Designing a minibinder against a bacterial serine acetyltransferase

The surface covered by the binder was a mostly helical patch of bacterial serine acetyltransferase, where leucine and aromatic side chains lay among arginines, a lysine and a glutamate, with a loop at one edge. The binder was a 73-residue miniprotein. Every structure and every change in binding described here came from computation, and none was observed in an experiment.

Target sequence: MEIPHDSPTQMSATTPDWSREEVTSFWQPSRQLLKTIRGYQKHVKRGGALSMLRRRLCVLEHRFWSVVTGADIPLTCNIGGGLLMPHPNGIVIHPDAIIGVNCLLFQQVTIGTHRGGGVPVLEGHVDVGAGAKILGAVTIPAHSEISANSVVTSWPPRK

Starting binder: RRRRFRFPGGVLELDDDEYELFRQIIEEESKDDPSSALRYFFILKFFGDENDPDLIDLQQHAFSIFLRLAAAA

Predicted complex (target, then binder):
């Protein structure tokens, strides 16, 4: 069996679908939260007083949408385009984790460190089921599906 | 001359120039995404000191921008 290379019917692991992050109505809290992260990182790259004010406003907006969503996703996270979080509550992402393009994270997902150190890398098009814990220096290959409520500290998972 | 907007977990402190820039930012961002004005309105309303006249002015500014853009759509 061959894993398709970005077929028309499968989500790409390399080319972000930015439309998945597009805010098309006011009450899209996870998209609004992501927009604050994208805006913050855009203005970090620019100098000047206007960029500093815009960054400070992004911090305020991020705090607001973090309260609304119940997600803990730092402004500095390396997140590839096209991230979906249909139910953002309880999602926690370590600031040093790397999230590839077009990932899907359900509620109560933790992407964090473990006693042995290190932080996860999710390649593109990784779908993470509700309540899953991905911990430590583990790389989740492209096109993987992580079962709900599983604990993943190595790949492939032992349990 | 420094305006302080208190919210849970922080303070946004603006001088007169920064205050005017904030008003302009709300308008500029709303041109491409009218929901930006609503976002700022709710943030200021929800987190702000309800008795601060500068904060009320910003809230009204944001809401008036949203209404103008919604009427034009």
């Amino acid at each position: 069996m061959e894993i398709p290379h970005d077929s028309p019917t499968q989500m790409s692991a390399t080319t972000p679908d930015w439309s998945r992050e597009e805010v098309t109505s006011f009450w899209q809290p996870s998209r609004q939260l992501l927009k604050t992260i994208r805006g913050y990182q855009k203005h970090v790259k620019r100098g000047g007083a206007l960029s500093m004010l815009r960054r400070r406003l992004c911090v305020l907006e991020h705090r607001f949408w973090s309260v609304v969503t119940g997600a803990d996703i730092p402004l500095t996270c390396n997140i590839g385009g096209g991230l979906l979080m249909p139910h953002p509550n309880g999602i926690v992402i370590h600031p040093d984790a790397i999230i590839g393009v077009n990932c899907l994270l359900f509620q109560q997902v933790t992407i964090g460190t473990h006693r042995g150190g290190g932080v996860p890398v999710l390649e593109g098009h990784v779908d993470v089921g509700a309540g899953a814990k991905i911990l430590g220096a583990v790389t989740i290959p492209a096109h993987s599906e992580i079962s709900a409520n599983s604990v993943v500290t190595s790949w492939p998972p032992r349990k | 001359r420094r305006r302080r907007f208190r919210f849970p977990g922080g303070v946004l402190e603006l001088d007169d120039d920064e205050y005017e820039l904030f008003r302009q930012i709300i308008e500029e961002e709303s041109k491409d995404d009218p929901s930006s004005a609503l976002r700022y309105f709710f943030i200021l309303k929800f987190f702000g000191d309800e008795n601060d006249p500068d904060l009320i002015d910003l809230q009204q500014h944001a809401f008036s921008i949203f209404l103008r853009l919604a009427a034009a759509a």

In the starting model, the binder's first helix laid L21, F22 and I25 against a patch formed by target L50, L53, R54 and L57, while binder E18, E28 and E29 paired with target R56 and R54. The second helix reached target F26, L60, E61, F64 and V67, and two strands with their connecting loop met target R56, L60 and R63. In each round, mutations were made in the binder and compared with the baseline, meaning the best design up to that point.

Round 1. I25Q left predicted affinity about the same. The isoleucine in the first helix had rested against target L50, L53, R54 and L57, whereas glutamine made a hydrogen bond to R54. The pose shifted, giving binder F7 and P8 new contacts with target leucines, while binder L21, E28 and Y40 each lost an interaction. These gains and losses may have cancelled, and the starting design remained the baseline.

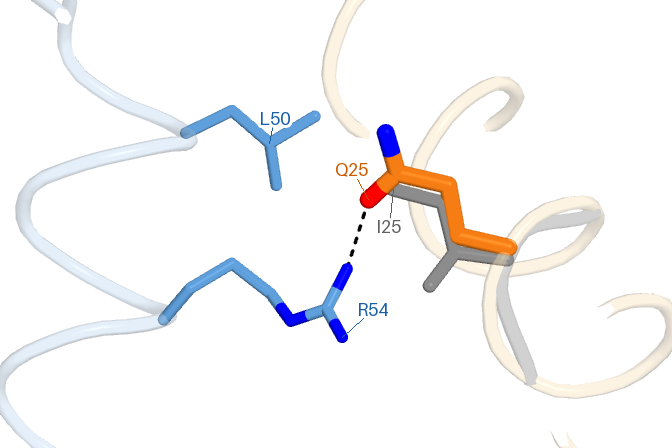
I25Q near target L50 and R54, with the old binder laid onto the new pose, the old side chain in gray, the new one in orange and target residues in blue. Only one of the repeated predictions is pictured each time, with dashes for its possible hydrogen bonds; the text follows the consensus of the predictions, so the two can differ.

Round 2. With L21F, predicted affinity was far lower. The leucine, one helical turn before I25, had touched target L53, but the variant could not be placed reliably on the target. Phenylalanine is also hydrophobic, so its larger, rigid ring was the likelier problem. L21 was retained.

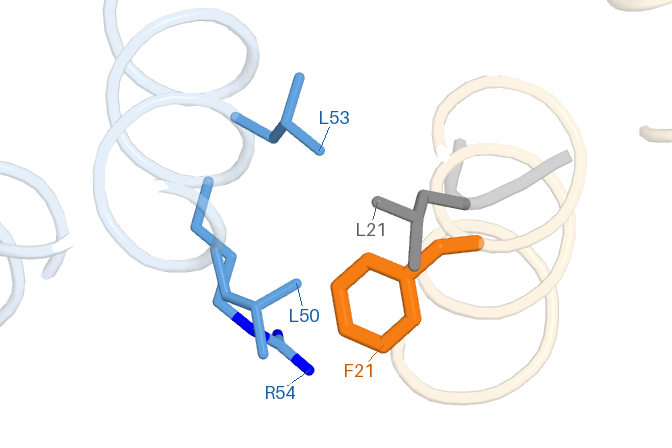
L21F beside target L50, L53 and R54.

Round 3. E28K+E29W lowered predicted affinity. Both glutamates had formed salt bridges with target R54, although E29 also lay near the like charge of target E61. No dependable pose emerged for the variant. Replacing the arginine's acidic partners with a positive charge and a bulky ring plausibly hurt, but the two effects could not be separated, and neither mutation was kept.

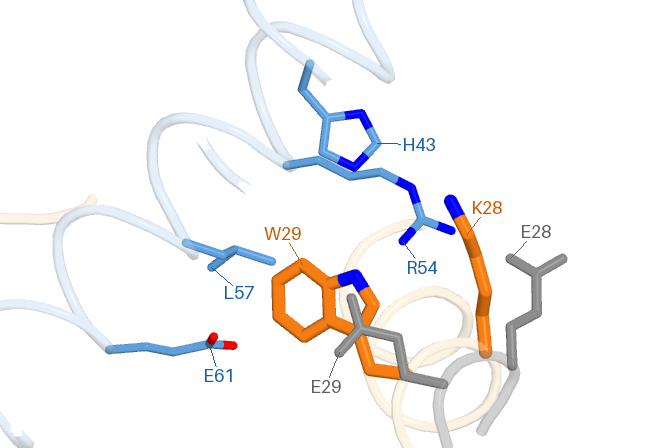
E28K+E29W laid onto the earlier design's pose, with target H43, R54, L57 and E61.

Round 4. A70E raised predicted affinity and entered the baseline. Neither alanine nor glutamate at this position in the third helix made lasting contact with the target. Elsewhere, binder F47 gained a contact with target L60. An indirect effect on the binder's fold or placement was possible, but the contacts did not establish one.

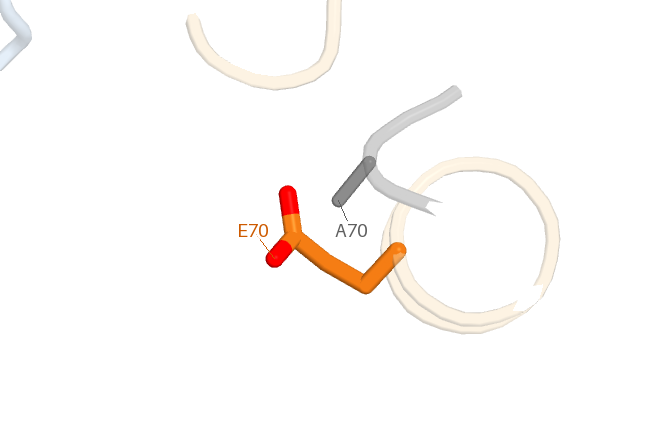
A70E, with no target residue close enough to be drawn.

Round 5. Predicted affinity was much lower after Y40T. This tyrosine in the second helix had only grazed target E61 in the baseline, and the threonine variant had no trustworthy pose. So light a contact hardly explained the loss. The ring may also have supported the binder's own structure, which a short, β-branched side chain would do poorly. Y40 stayed.

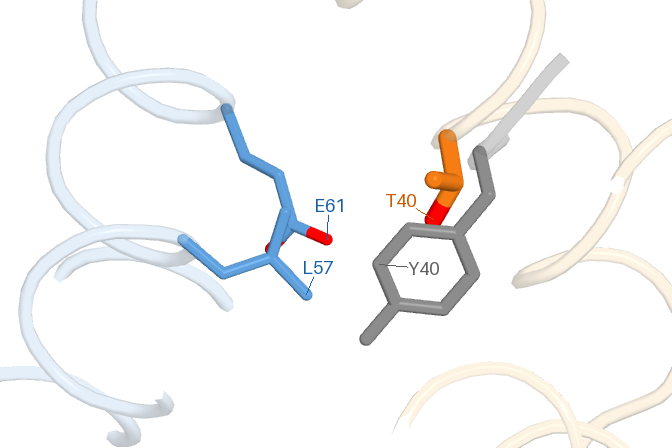
Y40T near target L57 and E61.

Round 6. Y19L gave a far higher predicted affinity. Position 19 lay in the first helix, and neither side chain engaged the target consistently, so the contacts offered no explanation. Leucine favors helices and might have settled the one that presented E18, L21, F22 and I25. The baseline now carried Y19L+A70E.

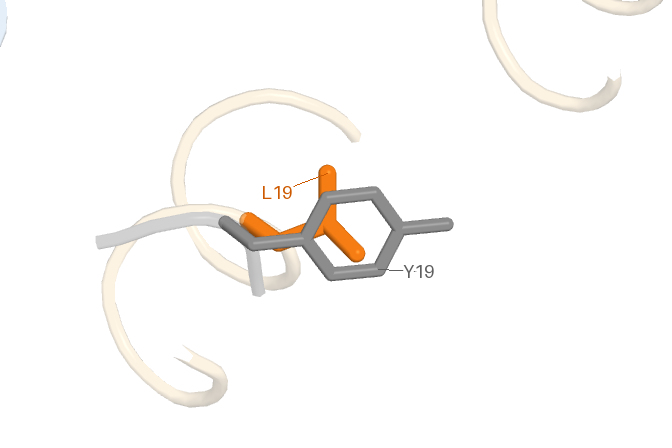
Y19L, which had no target residue near enough to show.

Round 7. For I43L, predicted affinity was lower. From the second helix, isoleucine had reached target L60, E61 and F64; leucine kept L60 and E61 but lost F64. The two side chains are isomers that branch at different carbons, which suggested that this site depended on shape as well as hydrophobicity. The mutation was dropped.

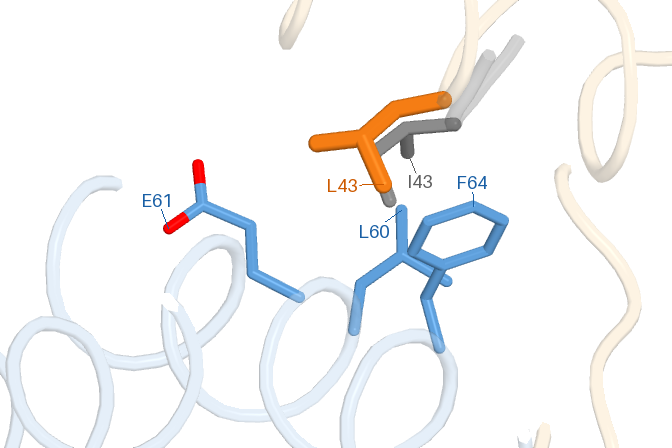
I43L with target L60, E61 and F64.

Round 8. R39I made predicted affinity much lower. The arginine, also in the second helix, had lain along target E61 and formed a salt bridge with it, despite sitting near the positive charge of target K35. Isoleucine touched target F26 instead, and binder E29 now lay close to E61. Leaving that target glutamate without its partner and beside another acid may have been costly. The baseline did not change.

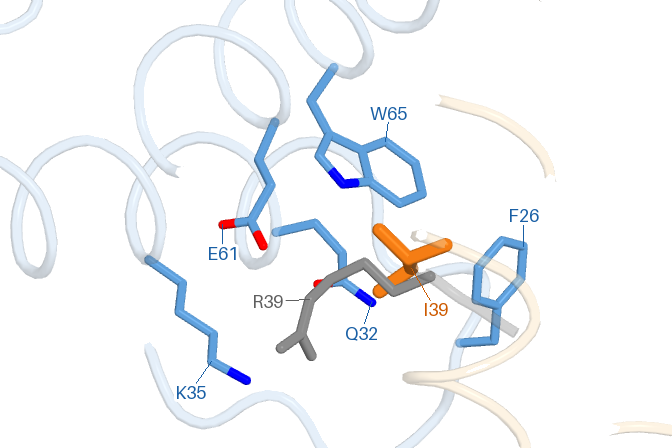
R39I among target F26, Q32, K35, E61 and W65.

Round 9. R39D likewise gave a far lower predicted affinity. The arginine's pairing with target E61 could no longer form, and the variant's placement was uncertain. Aspartate is short and negative, so it probably could not lie along E61 and would have been repelled by it. It was not adopted.

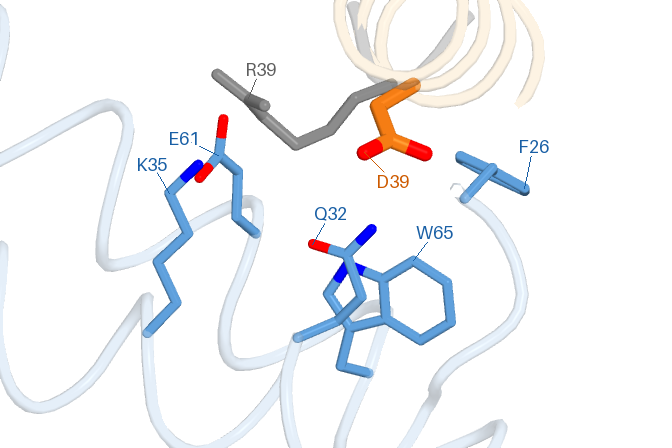
R39D laid onto the earlier design's pose, near target F26, Q32, K35, E61 and W65.

Round 10. After I25Y, predicted affinity was far lower. Tyrosine kept the isoleucine's contacts with target R54 and L57 but lost L50 and L53. The salt bridges from binder E29 to target R54 and from binder R39 to target E61 also disappeared, and new contacts by binder P8, E18 and R39 evidently did not compensate. Since glutamine had been tolerated here, bulk seemed a better explanation than polarity. I25 was retained.

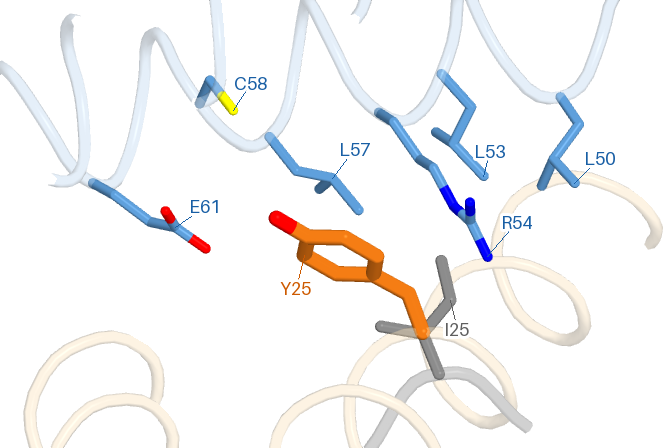
I25Y surrounded by target L50, L53, R54, L57, C58 and E61.

Round 11. R3K+I43L produced a much lower predicted affinity. Position 3, in the first strand, had no regular contact with the target as either residue. L43 again missed target F64, and binder F7 lost its contact with target V59. The drop exceeded that for I43L alone on the same baseline, hinting that R3K added a cost, though no direct contact accounted for it. Both were discarded.

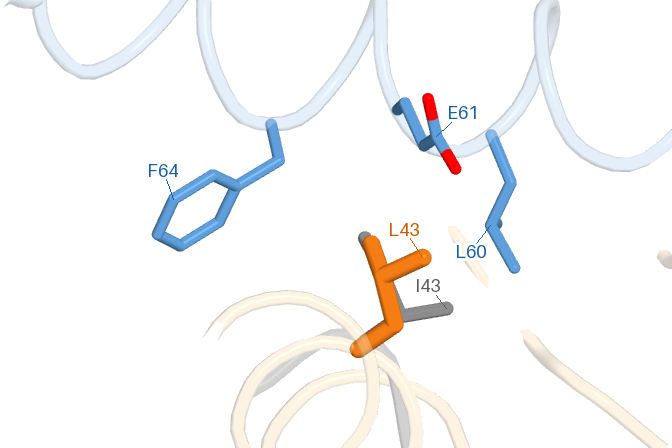
The I43L mutation of this pair, beside target L60, E61 and F64.

Round 12. Predicted affinity was far lower with F22H+F47S. Binder F22 had covered target L57, and binder F47 had rested against target L60, R63 and F64. The variant yielded no reliable arrangement on the target. Smaller, more polar side chains probably removed hydrophobic surface from both helices at once, but the share of each was unknown. Both phenylalanines stayed.

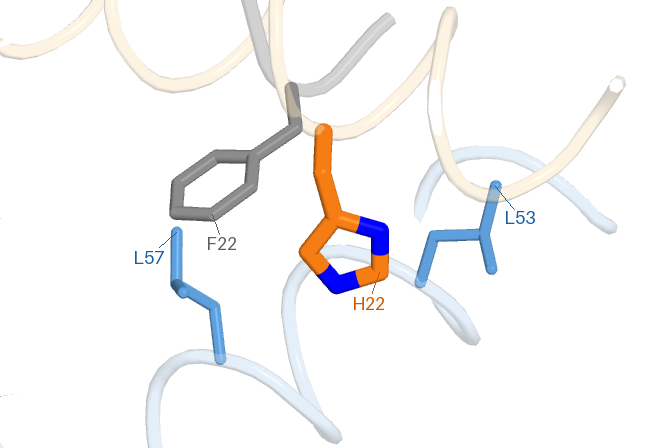
The F22H mutation of this pair, near target L53 and L57.

Round 13. L38E led to a much lower predicted affinity. Both leucine and glutamate at this second-helix position touched F26 in the target's loop, so the partner was unchanged while the chemistry differed. A carboxylate is costly to shield from water and gains little from a phenyl ring, which could explain the loss. L38 was kept.

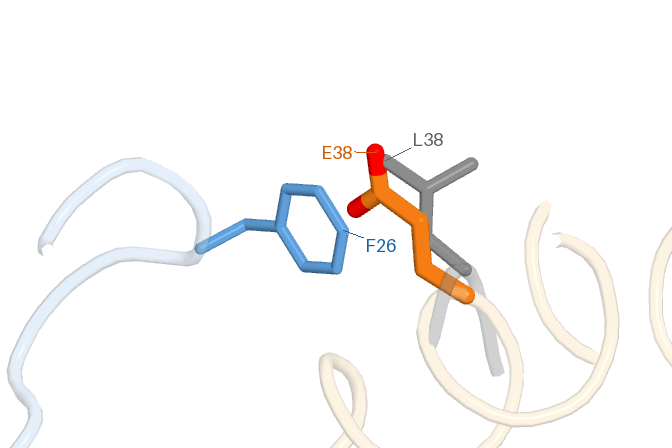
L38E next to target F26.

Round 14. With L12M, predicted affinity was higher, and the variant became the baseline. From the second strand, methionine contacted target R56 and L60, just as leucine had. The contacts therefore did not explain the gain, although a longer, unbranched side chain may have fitted more closely against the arginine's aliphatic stem and the leucine.

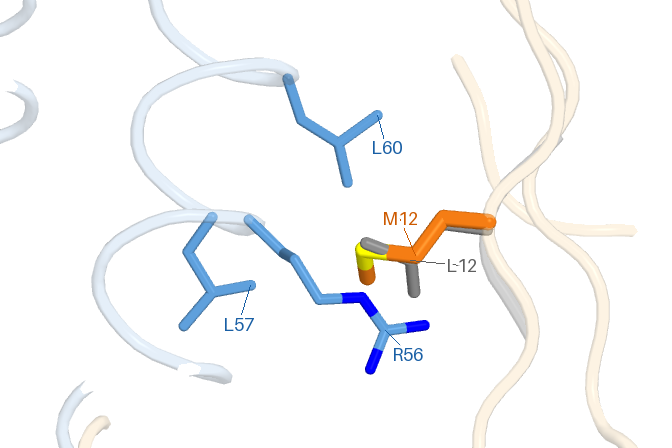
L12M with target R56, L57 and L60.

Round 15. R2K+R39M gave a higher predicted affinity, and both mutations were carried forward. Position 2 made no persistent target contact before or after. Methionine at 39 gave up the salt bridge to target E61 but still lay along that residue, reached target W65 and removed the like-charge clash with target K35. Binder Y40 gained a hydrogen bond to E61, while P8, F46 and F47 each lost an interaction. The salt bridge was thus dispensable in this setting. Together with rounds 8 and 9, this suggested that position 39 needed a long, flexible side chain, although R39M was never tested without R2K.

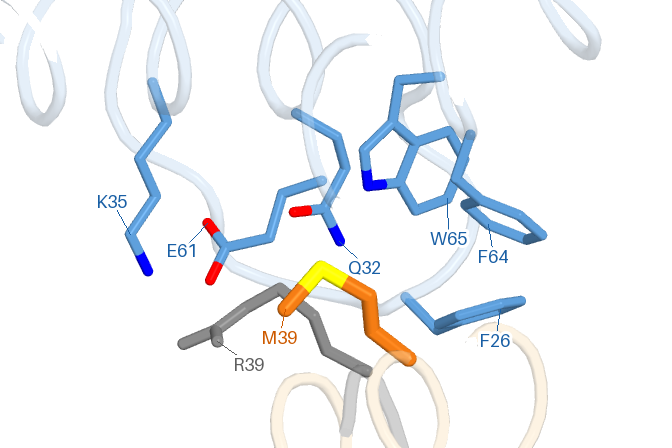
The R39M mutation of this pair, among target F26, Q32, K35, E61, F64 and W65.

Round 16. P8D made no appreciable difference to predicted affinity. The proline, in the loop between the strands, had touched target V67; aspartate formed a salt bridge with target R63 instead. Binder L21 and M39 gained contacts, but the hydrogen bonds from binder S35 to the backbone of target F26 and from binder Y40 to target E61 were lost, as was the contact of I43 with target F64. The exchange appeared roughly even, and P8 remained.

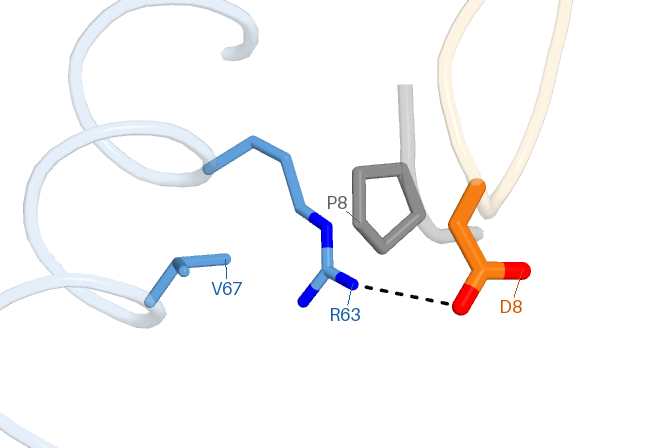
P8D beside target R63 and V67.

Round 17. Predicted affinity was much lower for I43N. Asparagine touched target L57 and E61 and hydrogen-bonded to E61, but gave up the isoleucine's contacts with L60 and F64. Binder M12 also lost target L60, and Y40 lost its bond to E61, while L21 and F47 gained contacts. The new hydrogen bond was apparently a poor trade for hydrophobic burial, and the mutation was set aside.

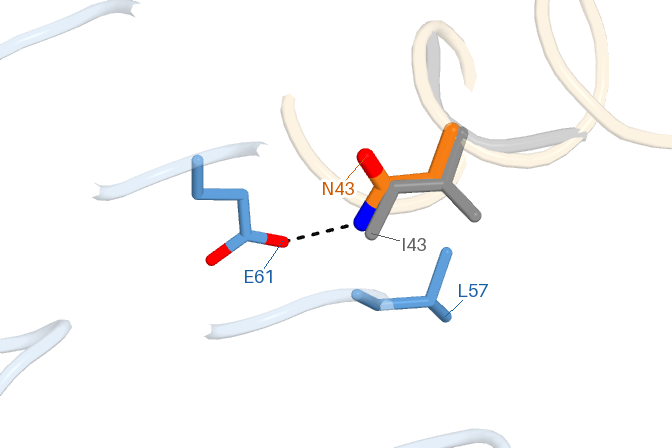
I43N near target L57 and E61, with the old binder laid onto the new pose.

Round 18. L21V+F47M resulted in lower predicted affinity. Valine still touched target L53, although binder I25 no longer did. Methionine at 47 kept target F64 and exchanged R63 for L60, while binder P8, M12 and Y40 gained interactions. A shorter side chain at 21 or the missing ring at 47 could have loosened the fit, but neither was tested alone. The baseline stood.

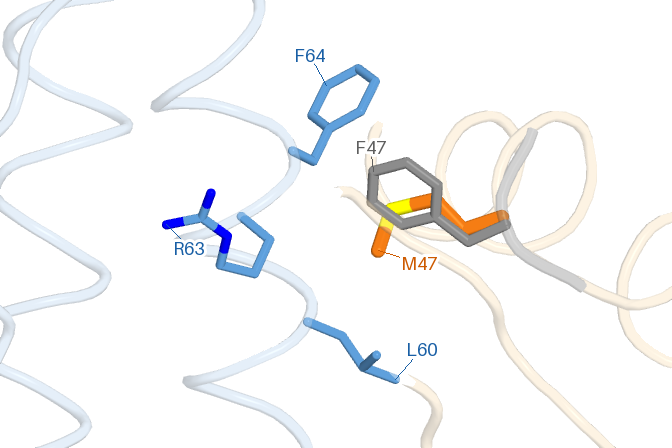
The F47M mutation of this pair, with target L60, R63 and F64.

The best design overall came from round 15 and carried R2K+L12M+Y19L+R39M+A70E. Its predicted affinity was far higher than that of the starting binder, and its interface was modelled with confidence.

Final binder: RKRRFRFPGGVMELDDDELELFRQIIEEESKDDPSSALMYFFILKFFGDENDPDLIDLQQHAFSIFLRLEAAA

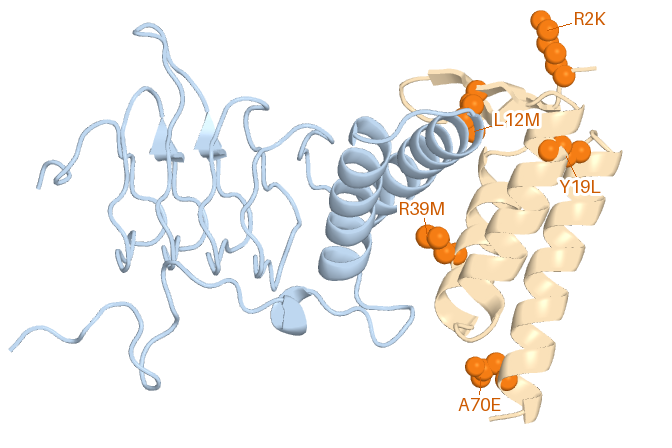
The final complex, with the target in pale blue, the binder in pale orange and the side chains that differed from the start as orange spheres.

The predictions favored a closely fitted hydrophobic surface over the target's leucines and aromatic residues. Binder L21, F22 and I25 covered the patch around target L53 and L57, and F5, F7 and M12 met target L60. Isoleucine was preferred at 43, where it alone among those tried reached target F64, with F42 and F47 alongside. Target F26 was best served by nonpolar leucine at 38, and position 39 appeared to need a long, flexible side chain along target E61. At the edges, the favored design kept acidic E18 and E29 opposite target R56 and R54, with hydrogen bonds from E13 to target R56, S35 to target F26 and Y40 to target E61.

The predictions argued against aromatic rings at 21 or 25, acids at 38 or 39, isoleucine at 39, threonine at 40, and leucine or asparagine at 43. They also disfavored replacing both E28 and E29, or both F22 and F47, with the residues tried. A new hydrogen bond or salt bridge gave no predicted advantage when it replaced hydrophobic contact, whereas leucine at 19 and glutamate at 70 were favored even though neither held a contact with the target.